# A minibinder at the strand edge of phosphoenolpyruvate guanylyltransferase

The surface covered on phosphoenolpyruvate guanylyltransferase from a Dehalococcoidia bacterium is an exposed β-strand edge, flanked by loops and helices bearing many nonpolar side chains. A 64-residue minibinder pairs its second strand with this edge and lays its first helix alongside. Nothing here is measured: all structures and outcomes are computed predictions.

Target sequence: MRDTRTVGVVPMKPLAQAKSRLSANLDERQREALGGNLLRRVLRALIGPAPGLSEHGVLDEVWVVGGDEQVERIASEERAQWHPDEWSGVNETLDGSFERIFGSGHAAMFVPGDLPFLKPRDVHGFVAASGHLKNVTLAPSRQGGGTNGILLVPGLSHTFKVQLGADSFNRHLTQASSTGISVAIYYSMGLALDLDTFDDLRAYEYMEPGLIESLTDGMYRLGG

Starting binder: MFRDFFLDPFERILELIAENLDDDTKEKLEDLFRDFDDDDGPDELTFPLDLNGNSFHIVISRGL

The predicted pose of the binder on its target:
């Protein structure tokens, strides 16, 4: 039985600087809209009920940490809490945020703000995979190099450090195995498919026709 | 496209996981993934494993 509360954390950069790897194909306004709409999709998945599974979201709180005024506005509109980023990099931001969450006796969960297909079912499954009997739950990216979900149980004397960046899934696994931390690994389409490059956008458009237009508020269409 | 974007990349993820597994556990995981990949496979696969004395489990979900 799960008694431990869980707080989700979505670290964000300013939308004005969003998705620079798309700059060859999308202008600044299009990337800004895309980043904002991705964040909205993620927040709705984190906060929304999972039909047939839960009448309420499985997370007790959702924090958006960092970004600019647009990020703060989106967080408020989607009923997430916004927090300023008081740290000097995403790993430091997550470690610092997690420490505060653990101080309240809650489990802490990381999800990035760029998962276009994330649904409440994925969040429910990811939290359920933890069962809070595993010290850490990890969700790898589909390319195998990254980590799109980390859930840590509260009150651990162990030092599991967030190591996002290149090859992070393997580094998280290696850290867990070398330190005796119990692990669950959760793989689903909603958690595996982050959006980073224009190739991602084109591939995902086949999965959801109209995706690019939706994410850019109508400012971009394939074929034009 | 589902197989290209979801199942084939998971095979690479299995290779990364397998770098941390003994040979017997690796074989079991590969067998279970083969069953999951079948048309009549389950919506979700759970596979327990032991990594150098550490308890792990893997959950693969089609999202249903």
């Amino acid at each position: 039985m799960r008694d431990t509360r869980t707080v989700g954390v979505v670290p964000m950069k300013p939308l004005a600087q969003a998705k620079s790897r798309l700059s060859a194909n999308l202008d600044e306004r299009q990337r800004e809209a895309l980043g904002g709409n991705l964040l909205r999709r993620v927040l709705r998945a984190l906060i929304g009920p999972a039909p047939g599974l839960s009448e309420h979201g499985v997370l007790d709180e959702v924090w958006v940490v960092g970004g600019d005024e647009q990020v703060e506005r989106i967080a408020s509109e989607e009923r997430a809490q916004w927090h300023p980023d008081e740290w000097s990099g995403v790993n430091e931001t997550l470690d610092g945020s997690f420490e505060r969450i653990f101080g309240s006796g809650h489990a802490a969960m990381f999800v990035p703000g760029d998962l276009p297909f994330l649904k409440p079912r994925d969040v429910h499954g990811f939290v359920a995979a933890s069962g809070h009997l595993k010290n850490v739950t990890l969700a790898p990216s589909r390319q195998g190099g990254g980590t799109n979900g980390i859930l840590l149980v509260p009150g651990l004397s162990h030092t599991f450090k967030v190591q996002l960046g290149a090859d992070s899934f393997n580094r998280h696994l290696t850290q867990a195995s070398s330190t005796g931390i119990s692990v669950a690994i959760y793989y689903s389409m909603g958690l595996a498919l982050d959006l980073d490059t224009f190739d991602d956008l084109r591939a995902y458009e086949y999965m959801e026709p109209g995706l690019i237009e939706s994410l850019t508020d109508g400012m971009y269409r394939l074929g034009g | 496209m589902f197989r290209d974007f979801f199942l084939d990349p998971f095979e690479r993820i299995l290779e990364l996981i397998a770098e941390n597994l003994d040979d017997d556990t690796k074989e079991k995981l590969e067998d279970l993934f083969r069953d999951f990949d079948d048309d009549d496979g389950p919506d979700e696969l759970t596979f327990p494993l032991d990594l150098n004395g550490n308890s792990f489990h893997i959950v693969i979900s089609r999202g249903l």

Each mutant is built from, and compared with, the best design so far, called the parent.

## The helix and the paired strand

The first mutant combines Phe6 to Trp with Ser61 to Glu. Phe6, in the binder's helix, lies against target Tyr187, Ser188 and Met189, and its backbone hydrogen-bonds to Tyr187. Ser61, in the strand, touches target Tyr186 and pairs with the backbone of Tyr187. The prediction is a worse binder, and the parent stays. No reliable bound structure emerges, so contacts cannot explain the loss, and neither mutation can be blamed alone.

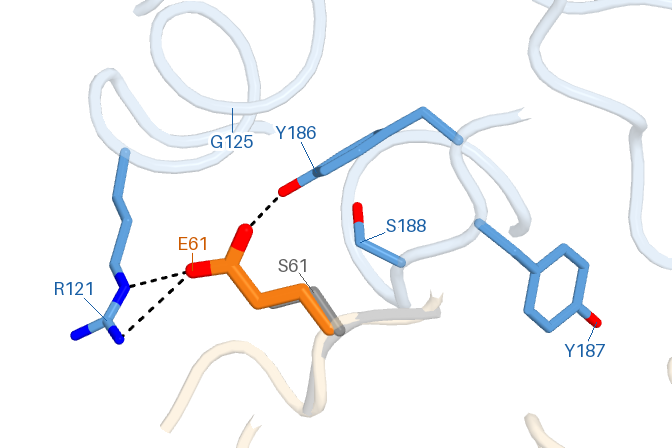
Ser61 to Glu, with the old side chain gray, the new one orange, and target residues including Tyr186, Tyr187 and Ser188 blue. Throughout, dashed lines are the polar contacts of just the one model drawn; the description keeps to bonds found in a majority of the models.

Asp8 to Glu lengthens a helix residue that has no lasting contact with the target. One would expect this mutant to bind about as tightly as the parent, which is retained. Glu8 also finds no steady partner, and the unchanged charge probably leaves little to distinguish them.

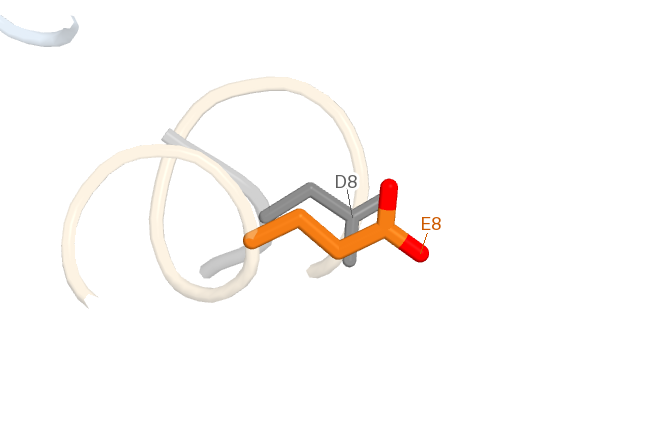
Asp8 to Glu, with no target residue near enough to draw.

Pro9 to Gly removes a ring in the helix that rests on target Arg142. In the model this leaves affinity about unchanged, and it is not adopted. Gly9 only grazes target Arg142, Gln143 and Tyr187, but the backbone of binder Phe5 now bonds to Arg142 and binder Arg12 reaches Gln143, which may compensate.

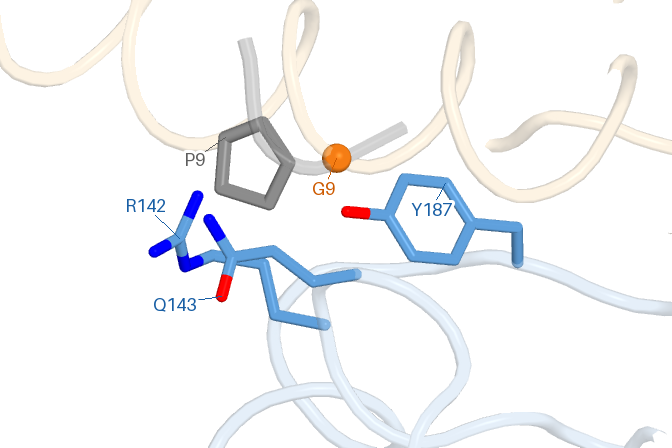
Pro9 to Gly beside target Arg142, Gln143 and Tyr187.

Phe6 to Leu, at the target's Tyr187–Met189 patch, comes together with His57 to Val. His57 touches target Lys134 and Ala184 and pairs with the backbones of Val183 and Ile185. The combination seems inconsequential for predicted binding, so the parent stands. Leu6 holds only Met189, while Val57 keeps Ala184 and the strand pairing. The contacts do not show why these losses cost so little.

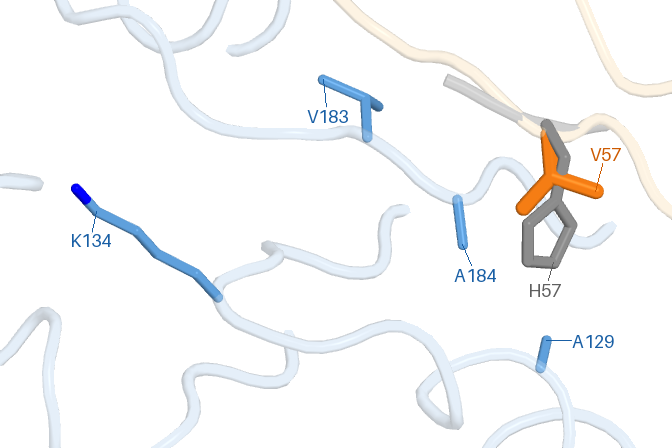
His57 to Val beside target Ala129, Lys134, Val183 and Ala184.

Asp8 to Glu returns, now with His57 to Lys, which replaces the ring lying on target Lys134 and Ala184. This mutant is predicted to outperform the parent, and both mutations are carried forward. Lys57 preserves the pairing and the Ala184 contact, and reaches target Ala129, hydrogen-bonding to its backbone. Glu8 still has no steady contact and is neutral alone, so the gain probably comes from lysine, whose flexible chain can deliver an amino group to a backbone carbonyl.

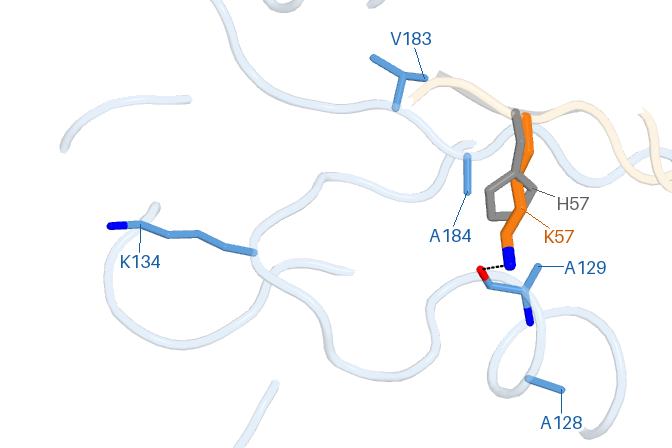
His57 to Lys beside target Ala128, Ala129, Lys134 and Ala184.

## The flanks and the middle of the strand

Phe5 to Ala cuts back a helix side chain that lies on target Ala203 and Met207. The computed result is a neutral change, and Phe5 stays. Ala5 merely brushes target Arg142, Leu193 and Met207, suggesting that the ring contributes little net binding in this parent.

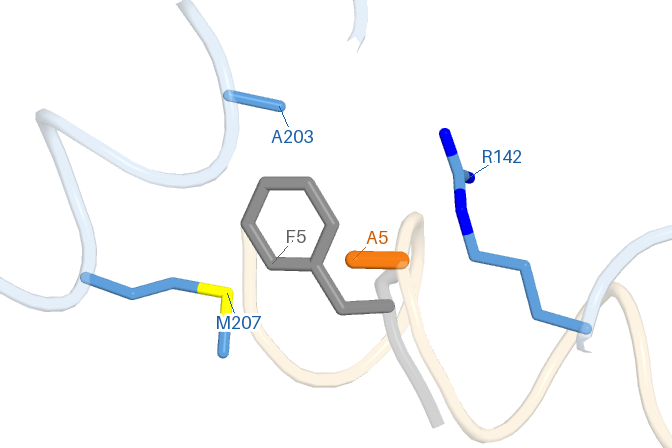
Phe5 to Ala beside target Arg142, Ala203 and Met207.

Val59 to Leu alters a strand residue that touches target Tyr186 and pairs with the backbones of Ile185 and Tyr187. The mutant is modelled as a worse binder and is set aside. The pairing survives, but Leu59 meets target Ala129 in place of Tyr186. Valine's β-branched shape probably suits both the strand conformation and the neighboring ring better.

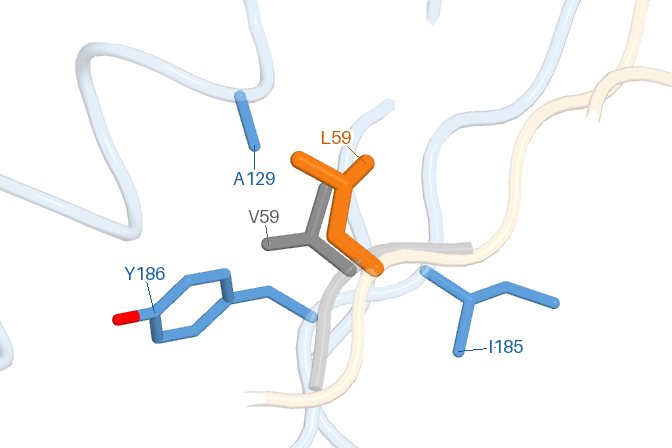
Val59 to Leu beside target Ala129, Ile185 and Tyr186.

Leu16 to Tyr enlarges a helix residue that only skims target Gly144 and Phe169. One would expect this mutant to bind more tightly, and it becomes the parent. Tyr16 rests against target Asn170, its longer, polar-tipped side chain apparently spanning a gap that leucine leaves. Shifts elsewhere may also matter: binder Phe5 gains target Arg142, Leu193 and Tyr204, although some other helix contacts lapse.

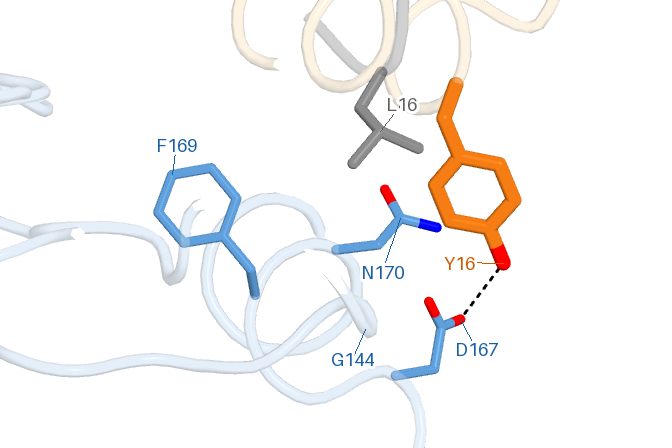
Leu16 to Tyr beside target Gly144, Asp167, Phe169 and Asn170.

Ile58 to Leu moves the branch point of a strand side chain that sits on target Ile185. This sharply lowers predicted affinity, so Ile58 remains. Leu58 still touches Ile185, and binder Phe10 loses target Pro140, but the contacts hardly account for so large an effect. Leucine's weaker preference for strands is one possible cause.

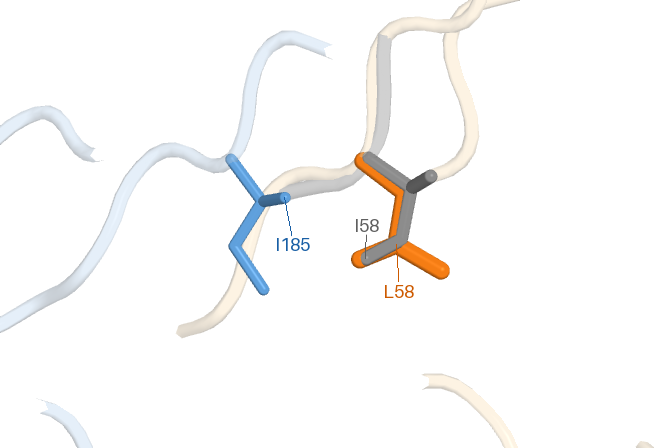
Ile58 to Leu beside target Ile185.

Phe6 to Tyr and Val59 to Trp together alter the residues lying on the target's Tyr187–Met189 patch and on its Tyr186, respectively. The pair appears strongly unfavorable to predicted binding and is dropped. The model finds no dependable placement for the binder. Crowding by the larger side chains is plausible, but their effects cannot be separated.

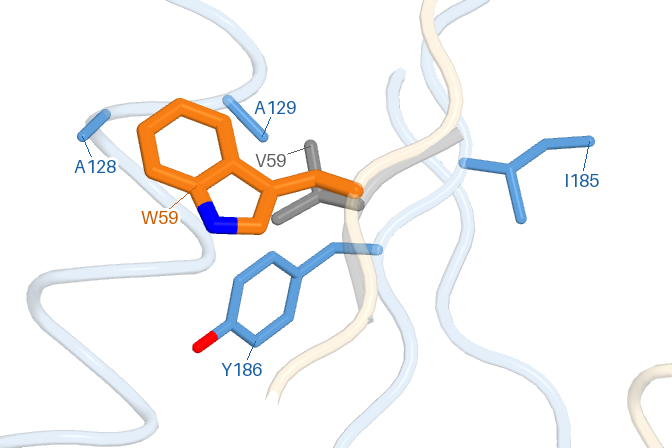
Val59 to Trp beside target Ala128, Ala129, Ile185 and Tyr186.

## The aromatic contacts and the binder's loops

Phe5 to Glu replaces a ring that now touches target Arg142, Leu193, Ala203, Tyr204 and Met207. In computed binding this mutant falls far below the parent, which stays. Glu5 makes only glancing contact with Arg142, despite their opposite charges. Since alanine is tolerated in an earlier parent, the likely penalty is a carboxylate facing a largely nonpolar surface, though the ring may also matter more now.

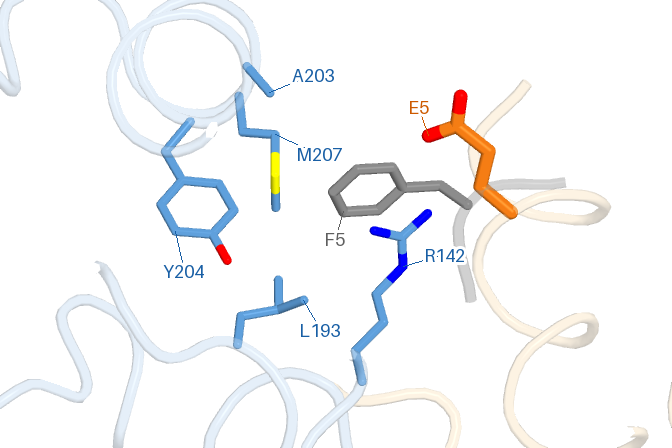
Phe5 to Glu beside target Arg142, Leu193, Ala203, Tyr204 and Met207.

Phe56 to Tyr adds a hydroxyl to a strand residue resting on target Leu173 and Val183. The predicted result is an improvement, and the mutant becomes the parent. Tyr56 keeps both contacts and adds target Ile185, while binder Leu64 reaches target Met189. No hydrogen bond from the hydroxyl to the target appears, so the benefit may lie in how the ring is seated.

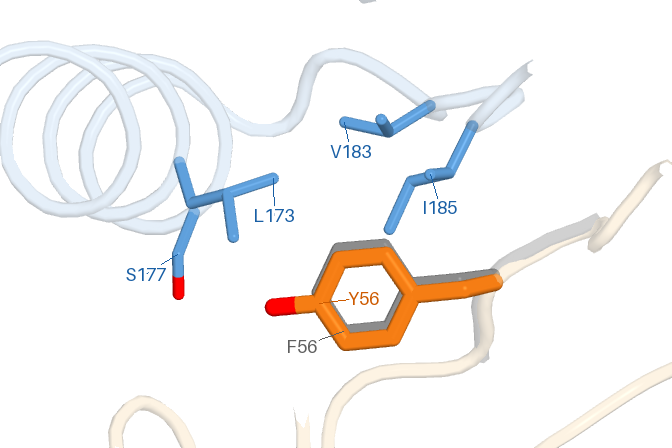
Phe56 to Tyr beside target Leu173, Ser177, Val183 and Ile185.

Phe6 to Val shortens the side chain spanning target Tyr187, Ser188 and Met189. The prediction is a far worse binder, and Phe6 stays. Val6 still touches Tyr187 and Met189 but loses Ser188 and its backbone hydrogen bond. Leucine loses these too, yet is tolerated alongside Val57, so valine's shorter reach and poorer fit to a helix are likelier explanations.

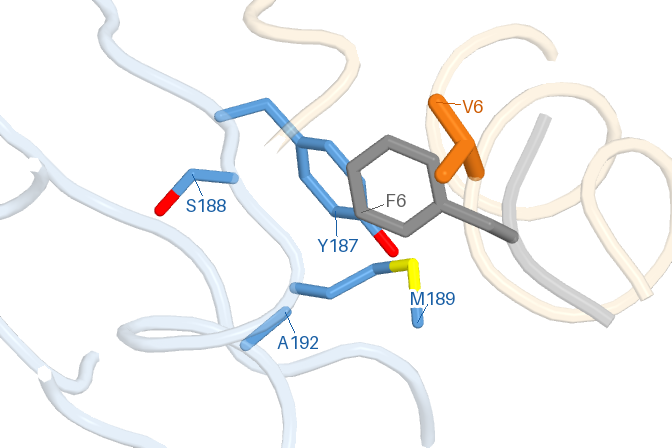
Phe6 to Val beside target Tyr187, Ser188, Met189 and Ala192.

Gly63 to Tyr places a ring in the binder's tail, where glycine scarcely meets target Arg121 and Asp122. One would expect binding about as tight as before, and the parent is kept. Tyr63 only brushes target Met189, suggesting that it finds no pocket.

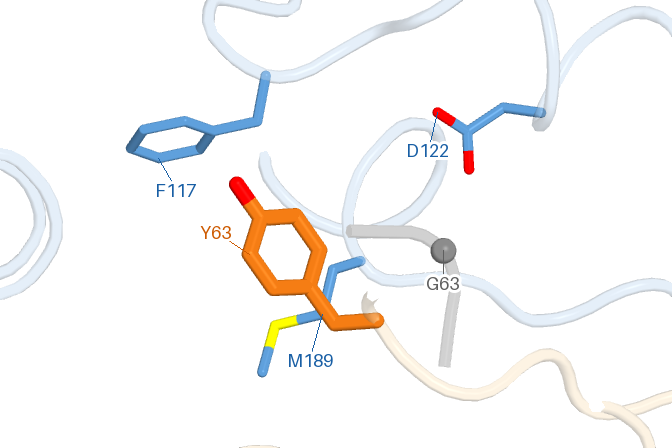
Gly63 to Tyr beside target Phe117, Asp122 and Met189.

Phe6 to Val, again at the target's Tyr187–Met189 patch, is paired with Asn20 to Phe, at a loop position without steady target contact. Together they greatly lower predicted affinity, and neither is kept. Val6 retains the backbone hydrogen bond this time but again loses Ser188, while Phe20 finds no lasting partner. Valine alone causes a large loss in this parent and is the probable cause here.

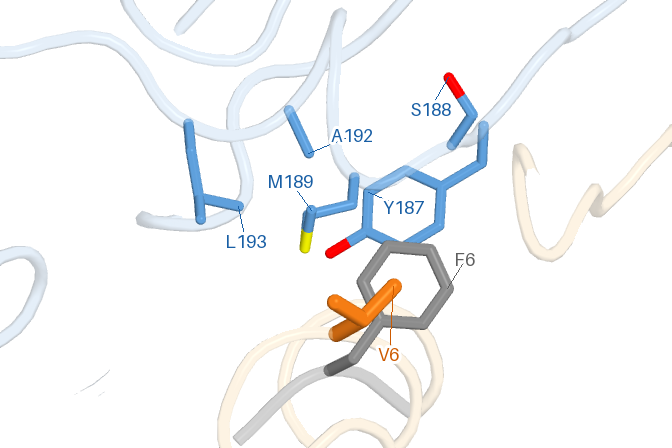
Phe6 to Val beside target Tyr187, Ser188, Met189, Ala192 and Leu193.

## The whole interface

The best design carries Asp8 to Glu, Leu16 to Tyr, Phe56 to Tyr and His57 to Lys. It is predicted to bind far better than the starting binder, with a confidently modelled interface in which Tyr16 also hydrogen-bonds to target Asp167.

Final binder: MFRDFFLEPFERILEYIAENLDDDTKEKLEDLFRDFDDDDGPDELTFPLDLNGNSYKIVISRGL

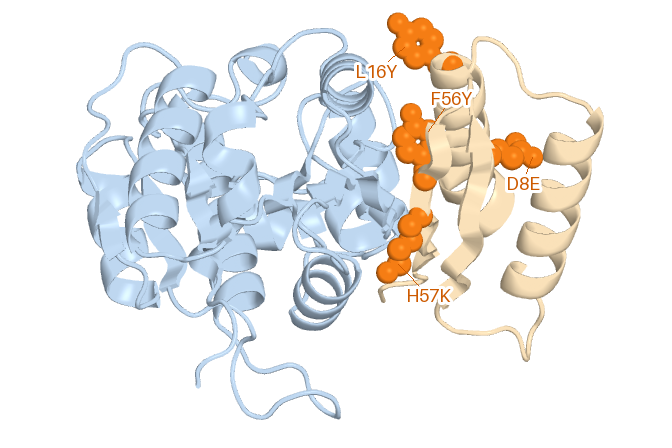
The final complex, with the target pale blue, the binder pale orange and the mutated side chains shown as orange spheres.

The predictions favor a binder strand whose positions 57, 59 and 61 pair with the target backbone from Val183 to Tyr187. Along it they prefer tyrosine at 56, lysine at 57 to reach target Ala129, and β-branched isoleucine and valine at 58 and 59. On the binder's helix they favor phenylalanine at 6, where leucine may be tolerated, a nonpolar residue at 5, and tyrosine at 16 facing target Asp167 and Asn170. Binder Phe10, Ile13 and Ile17 add nonpolar contact but are untested, while the changes tried at 8, 9 and 63 matter little. The predictions argue against leucine at 58 or 59, valine at 6, glutamate at 5, and the pairs Trp6 with Glu61 and Tyr6 with Trp59.